Client: An aspartate between lysines on a helix marks this site on the ketosteroid isomerase-like protein from Sphingomonas.

The target is: MLKLIAFTSLLAATGSAAAAAPADEAAKAIATTLDKFNAGDVQAFIDAHTADAVITDEFAPYLWSGEGSVKRWLDDYAKDAAARKIENGRVLHGRQTQASSFGERAYVVLPTTYCMTEAGIPKAGEGHMTFVMTQAAGSWKIAGWTYSAPSPTAYTSKQGKCGKAK

My starting nanobody is: EVQLVESGGGLVQAGGSLRLFCAASGFSLNYLMMAWLRQAPGKRREWVALIGLSGSKEYADSVKDRFTISRDNAKNTVSLQMNSLKPEDTAIYFCARISFNNKHLWGQGTQVTVSS

Predicted starting complex, target first:
């Protein structure tokens, strides 16, 4: 049937090798967003998401969805950090291990190291973040993400991935 | 340049009320989590009230139903209404900007003394 051939040809044209691939552009947007988070730029972090982004994370309540979800996650993240005496939290990130796109969606996976001190003890958590991106008004926004890692463990190396302990 | 300044403390009789104010300068309170903490003589600093980015409010059990945190973004202030005050509420009260990366900004504090 001509539909399969025509559909395949049209989709191939959207992935031109002469321009940055859409999934690579989405991954760059993610990296920028994590850098803004690490810098404490709350406004830029919020603005990088859709209004109703879906977030799953390792601390209660584990799932944030619906309008205002990112603000509620930020509130709960800060509250969890205060209760556990977590300081200097930051997300180191590597190159994406998967990045693919379909239409106005992208799926991106990147390795992460969450670095922090907990009650004065330097800790690190190795993991991954998985992002679903959506393209709106010419820019990529985060429609959702999942943080996947075991609980952070103590370390004493000043030259580990997290750098010097403070 | 960037600072928080608390005001409104003083001496009050048990059962009375006070309203504390926290003025921010050099930055906007929009998109920030703000808190009130207190430190009684010889004790560690403890949290009292918190207002989140979503507008959610939380209180320590010891002050719940007696204290109310509020934010006025137009005036760039946070306030703490304290009712039915008890001698154990005697402390220096601090306003704080709570960073989600846990680098907090503190004010100088304002003394609240509740006499029996």
């Amino acid at each position: 049937m001509l539909k399969l051939i025509a559909f395949t040809s049209l989709l191939a044209a959207t992935g031109s090798a002469a321009a940055a691939a859409p999934a690579d552009e989405a991954a760059k947007a993610i990296a920028t967003t994590l850098d803004k988070f690490n810098a404490g730029d709350v406004q830029a972090f919020i603005d990088a998401h859709t209004a109703d982004a879906v977030i799953t994370d390792e601390f209660a309540p584990y799932l944030w969805s619906g309008e205002g979800s990112v603000k509620r996650w930020l509130d709960d993240y800060a509250k969890d950090a205060a209760a556990r005496k977590i300081e200097n939290g930051r997300v180191l990130h590597g190159r994406q291990t998967q990045a693919s796109s379909f239409g106005e969606r992208a799926y991106v996976v990147l390795p992460t190291t969450y670095c922090m001190t907990e009650a004065g003890i330097p800790k690190a958590g190795e993991g991954h973040m998985t992002f679903v991106m959506t393209q709106a008004a010419g820019s990529w926004k985060i429609a959702g993400w999942t943080y996947s890692a075991p609980s952070p463990t103590a370390y004493t190396s000043k030259q580990g991935k997290c750098g010097k302990a403070k | 340049e960037v600072q928080l300044v608390e005001s409104g403390g003083g001496l009050v009789q048990a059962g009375g009320s006070l309203r504390l104010f926290c003025a921010a300068s050099g930055f906007s309170l929009n998109y920030l989590m703000m808190a009130w903490l207190r430190q009684a003589p010889g004790k560690r600093r403890e949290w009292v009230a918190l207002i989140g980015l979503s507008g959610s409010k939380e209180y320590a059990d010891s002050v719940k139903d007696r204290f109310t945190i509020s934010r006025d973004n137009a005036k760039n202030t946070v306030s703490l209404q304290m009712n039915s005050l008890k001698p154990e509420d005697t402390a220096i009260y601090f306003c704080a900007r709570i960073s989600f990366n846990n680098k907090h900004l503190w004010g100088q504090g304002t003394q609240v003394t509740v006499s029996s």

Consultant: That is target Asp75, numbering each chain sequentially rather than by an antibody scheme. All structures and effects here come from computation, not experiment. Each edit alters the template, the best nanobody so far.

Client: Binder Leu53 in CDR2 rests against target Lys71, Leu74 and Asp75; Ile98 has no steady contact. Before I order L53D+I98A, does it hurt binding?

Consultant: Yes, predicted binding suffers badly, and no reliable complex emerges. Aspartate beside target Asp75 may be repelled, though I98A could contribute.

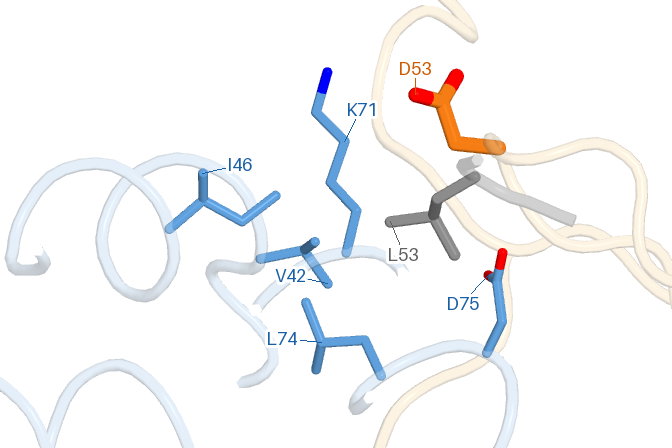
L53D near target Lys71, Leu74 and Asp75, with the old side chain gray, the new orange and target residues blue. Each close-up shows one of several predicted models, with close polar atoms joined by dashes; the description keeps to bonds found in a majority of the models.

Client: Binder Tyr31 in CDR1 touches target Gln43 and Lys71; Ser56 grazes Asp75. Y31H+S56T would impair recognition. True?

Consultant: True, predicted recognition is impaired, and the docking is uncertain. Histidine may cover less surface, but the edits cannot be separated.

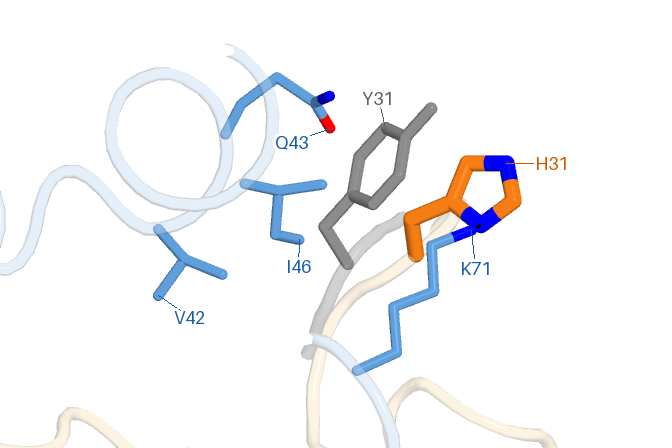
Y31H near target Val42, Gln43, Ile46 and Lys71.

Client: Binder Leu53 also hydrogen-bonds to target Asp75 through its backbone. Can L53I out-bind the template?

Consultant: Yes, it is predicted to, and becomes the template. Ile53 keeps that bond and the packing against target Lys71 and Leu74, while binder Ser54 reaches Arg72. The branched shape probably seats the loop better.

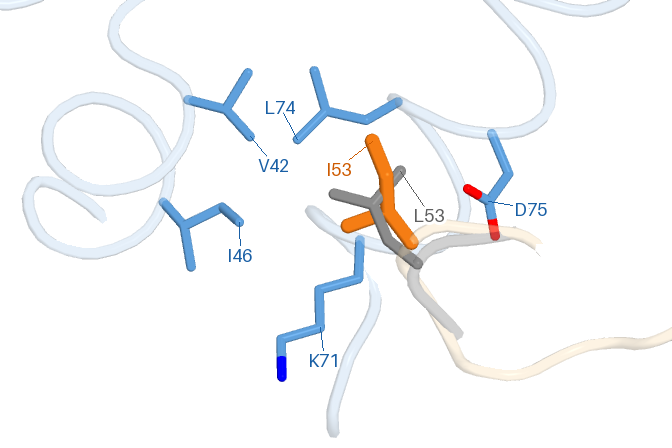
L53I near target Lys71, Leu74 and Asp75.

Client: Binder Met33 touches target Asp75, Ala78 and Lys79. In CDR3, Phe100 meets target Phe37, Val42, Tyr77 and Ala78, while Asn102 has no steady partner. Does M33L+F100V+N102Q hurt binding?

Consultant: No, it is predicted to help, and all three carry forward. Val100 nestles against target Tyr77, Ala78 and Ala81, pairing backbones with Asn88 and Gly89. Leu33 keeps Asp75 and Ala78; Gln102 brushes Glu87 and Asn88. A smaller residue may let CDR3 approach the target loop, but no edit is isolated.

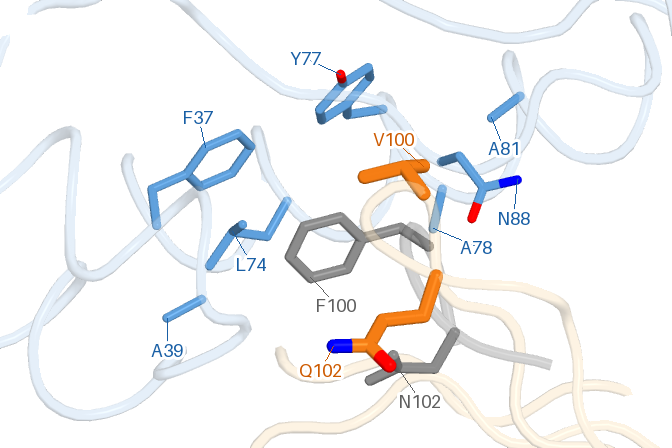
F100V+N102Q near target Tyr77, Ala78, Ala81 and Asn88.

Client: Binder Ser54 touches target Lys71 and hydrogen-bonds to Asp75 through backbone and side chain. S54T would impair recognition. True?

Consultant: Not true; predicted recognition stays steady, so the template stands. Threonine keeps the bonds and adds packing with target Arg72 and Asp75, while binder Leu33 loses Asp75. Retaining the hydroxyl probably matters more than adding a methyl.

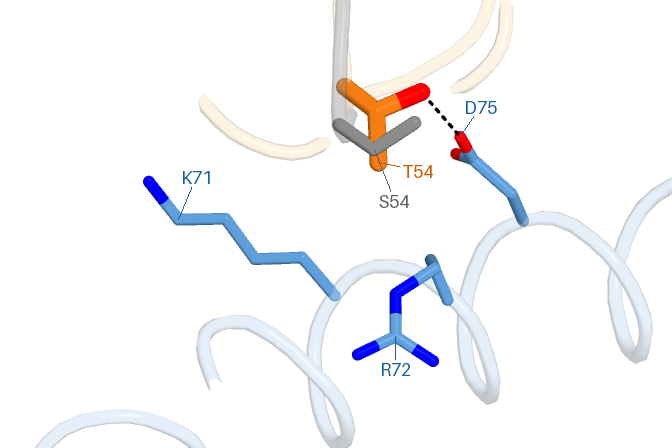
S54T near target Lys71, Arg72 and Asp75.

Client: Binder Asn101 hydrogen-bonds to the backbone of target Phe37 and Gly89. Can N101D out-bind the template?

Consultant: No, its predicted binding falls short. Asp101 bonds to target Gly40 instead, and binder His104 loses its bond to Glu87. Aspartate's side chain cannot donate hydrogen bonds, which probably suits those backbone carbonyls poorly.

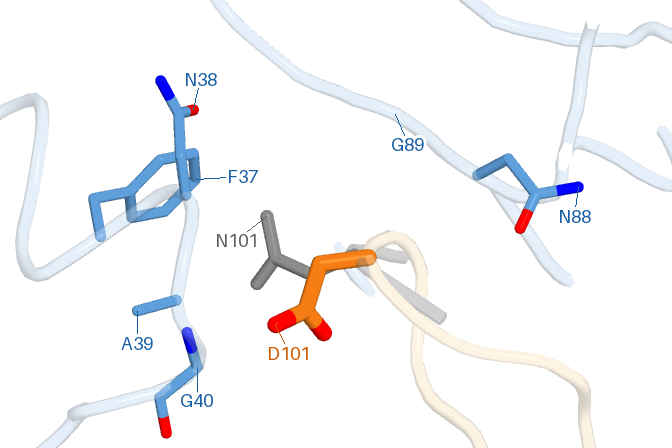
N101D near target Phe37, Gly40 and Gly89.

Client: Binder Ile53 lies against target Lys71 and Leu74; Glu58 forms a salt bridge with Lys79. Before I order I53H+E58Q, does it hurt?

Consultant: Yes, predicted binding suffers heavily, with no trustworthy placement. Either a polar ring against leucine or the missing charge pair could be responsible. I keep the template.

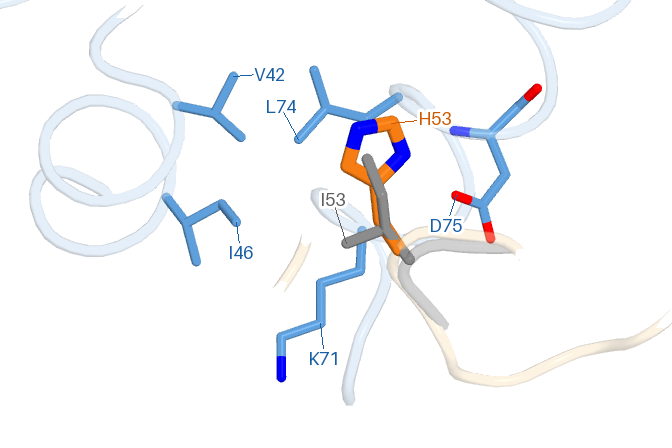
I53H near target Lys71, Leu74 and Asp75.

Client: Binder Gly52 skims target Asp75, Ile98 touches Ala78 and Ala82, and Val100 pairs with the target loop. G52Y+I98D+V100M would impair recognition. True?

Consultant: True, severely, in the prediction. Tyr52 reaches target Asp75 and Lys79, but Asp98 holds nothing steadily, and Met100 keeps only Tyr77, losing the backbone pairing. Added bulk and lost hydrophobic contact plausibly combine.

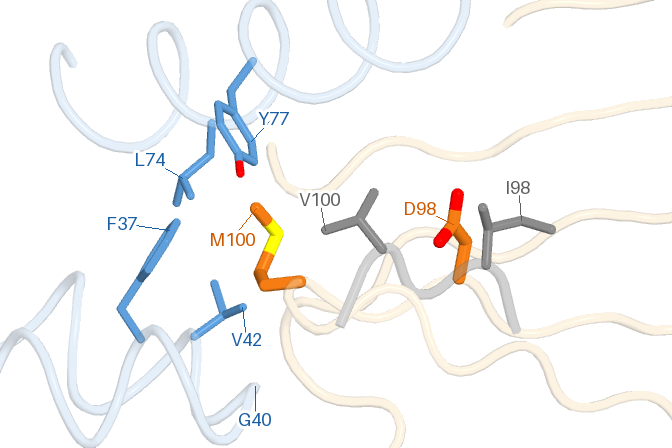
V100M+I98D near target Phe37, Val42 and Tyr77, with the old binder laid onto the new pose.

Client: Binder Leu33 covers target Asp75 and Ala78, Val100 meets Tyr77, Ala78 and Ala81, and Gln102 brushes Glu87 and Asn88. Can L33N+V100N+Q102Y out-bind the template?

Consultant: No, it is predicted to fall far short. Asn100 keeps the backbone pairing but loses target Ala78, Asn33 loses Asp75, and Tyr102 makes only glancing contacts. Binder Glu58 also nears the like-charged target Asp76. Polar amides may suit this alanine-rich surface poorly.

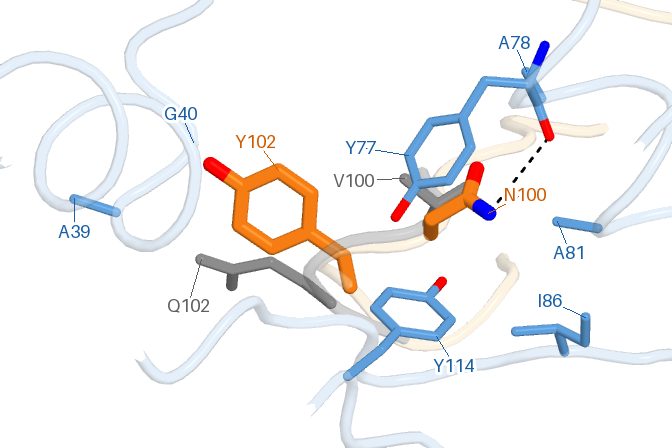
V100N+Q102Y near target Ala39, Tyr77, Ala78 and Ala81.

Client: Binder Tyr31 spans target Val42, Gln43 and Ile46, Leu33 covers Asp75 and Ala78, and Ser54 bonds to Asp75. Does Y31N+L33F+S54D hurt binding?

Consultant: Yes, predicted binding suffers. Phe33 adds target Lys79, but Asn31 retains only a hydrogen bond to Gln43, and Asp54 puts negative charge beside Asp75. Lost packing and repulsion are both plausible causes.

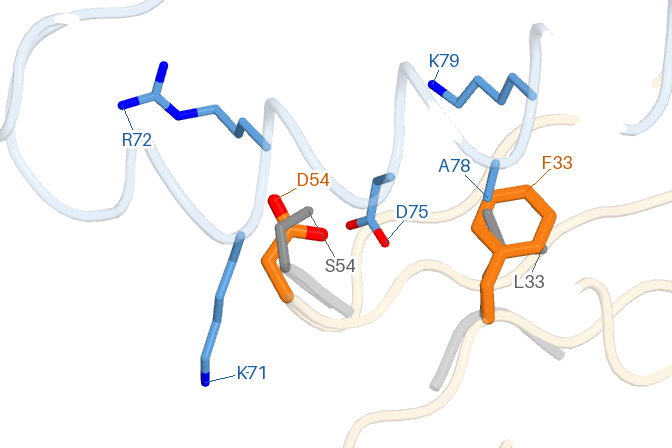
L33F+S54D near target Asp75, Ala78 and Lys79.

Client: Binder Leu32 has no steady target contact; Ser54 still bonds to target Asp75. L32A+S54T would impair recognition. True?

Consultant: Not true; predicted recognition improves greatly, making this the template. Thr54 repeats its earlier contacts, binder Asn101 gains a hydrogen bond to target Tyr77, and Gln102 engages Asn38 and Ala39. Since S54T alone is neutral, the gain appears to need L32A, alone or with Thr54. Ala32 has no steady contact either, so it may act by letting the loops settle differently.

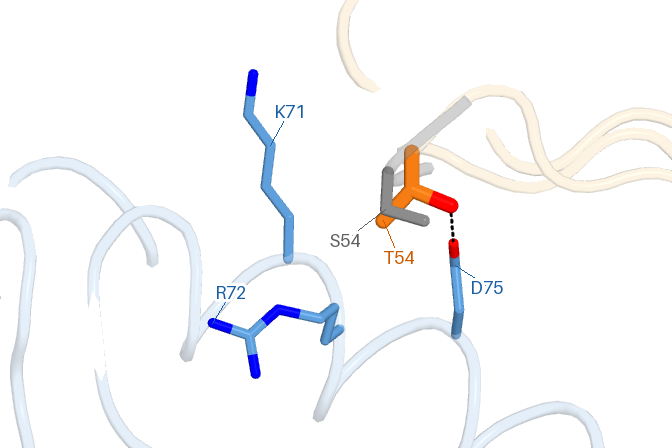
S54T beside target Lys71, Arg72 and Asp75.

Client: Binder Ser56 grazes target Asp75; Asn101 touches Phe37 and Asn38 and bonds to Tyr77 and Gly89. Can S56D+N101T out-bind the template?

Consultant: No, they tie in the prediction, so the template stays. Asp56 makes no steady contact. Thr101 bonds to target Phe37's backbone and touches Asn38 and Gly89. Unlike aspartate, its side chain can donate a hydrogen bond, which may explain the tolerance.

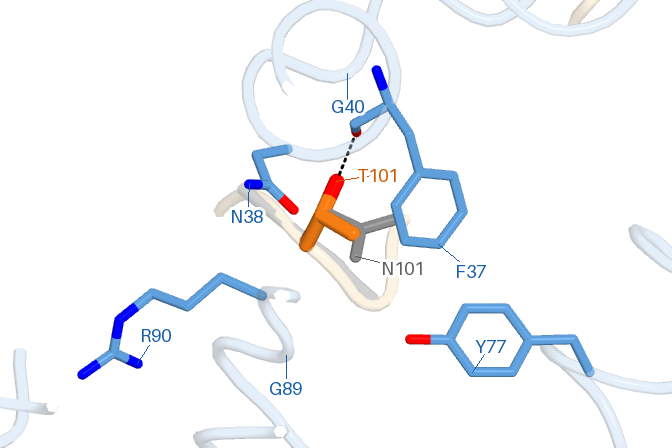
N101T near target Phe37, Asn38, Tyr77 and Gly89.

Client: Binder Gly52 skims target Asp75, Ile53 meets Lys71 and Leu74, and Thr54 bonds to Asp75. Before I order G52F+I53K+T54S, does it hurt?

Consultant: Yes, predicted binding suffers greatly, and the complex is unreliable. Serine is tolerated in earlier templates, so I suspect crowding from Phe52 or repulsion between binder Lys53 and target Lys71.

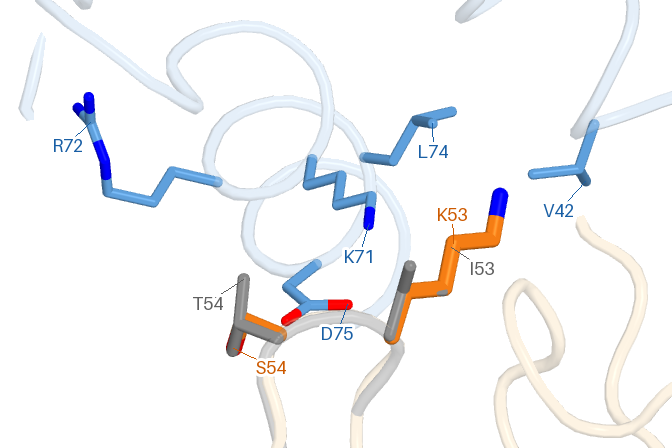
T54S+I53K near target Lys71, Leu74 and Asp75, with the variant laid onto the earlier design's pose.

Client: Binder Ile53 rests against target Lys71 and Leu74; Val100 pairs with Asn88 and Gly89. I53N+V100I would impair recognition. True?

Consultant: True, predicted recognition is sharply impaired. Asn53 adds a hydrogen bond to target Asp75 but gives up its packing. Ile100 reaches Phe37 while losing Ala81 and the Asn88 pairing. The extra bond seemingly cannot replace a snug fit, though either edit could dominate.

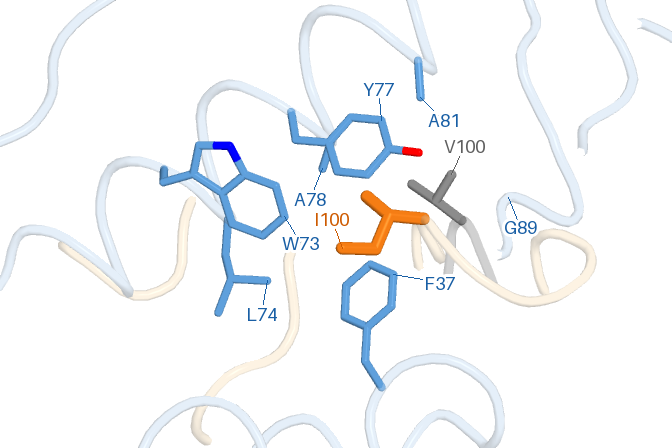
V100I near target Phe37, Tyr77, Ala78, Ala81 and Gly89.

Client: Binder Val100 pairs with the target loop, Asn101 bonds to Tyr77 and Gly89, and Gln102 holds Asn38 and Ala39. Can V100P+N101T+Q102G out-bind the template?

Consultant: No, predicted binding falls far short. Pro100 shifts toward target Phe37 and Val42, Thr101 takes over the backbone pairing, and Gly102 merely brushes Asn88. With Thr101 tolerated earlier, proline's missing backbone NH and the lost glutamine are likelier causes.

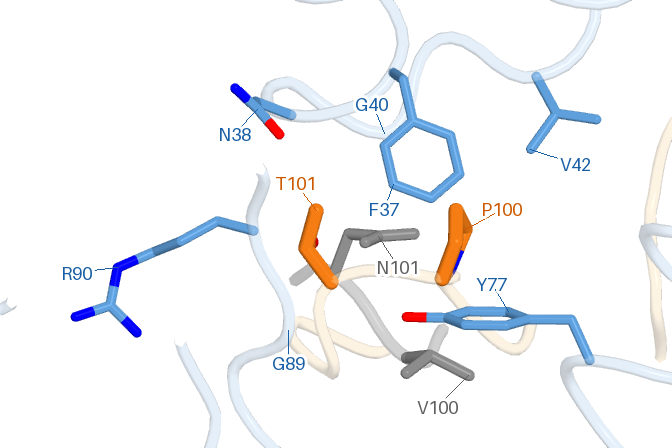
V100P+N101T near target Phe37, Asn38, Val42 and Gly89.

Client: Which design comes out best, and what does this target want?

Consultant: The one carrying L32A+M33L+L53I+S54T+F100V+N102Q, predicted to bind far better than the start, with a confidently modelled interface.

Its sequence is: EVQLVESGGGLVQAGGSLRLFCAASGFSLNYALMAWLRQAPGKRREWVALIGITGSKEYADSVKDRFTISRDNAKNTVSLQMNSLKPEDTAIYFCARISVNQKHLWGQGTQVTVSS

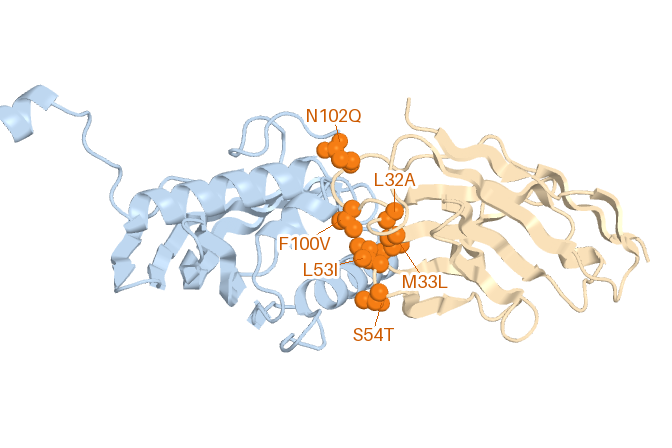
The final complex, with the target pale blue, the binder pale orange and side chains differing from the start as orange spheres.

Consultant: In CDR2, the predictions favor isoleucine at 53 against target Lys71 and Leu74, a small hydroxyl side chain at 54 for Asp75, and glutamate at 58 facing Lys79. In CDR1, they favor tyrosine at 31 across target Val42, Gln43 and Ile46, with alanine at 32.

In CDR3, they favor compact valine at 100, lying against target Tyr77, Ala78 and Ala81 while its backbone pairs with Asn88 and Gly89. Position 101 suits a neutral hydrogen-bond donor, and glutamine at 102 reaches target Asn38 and Ala39.

They disfavor aspartate at binder 101 and, on evidence from combined edits only, bulk at 52, polar or charged residues at 53, acid at 54, and larger, polar or proline replacements for Val100.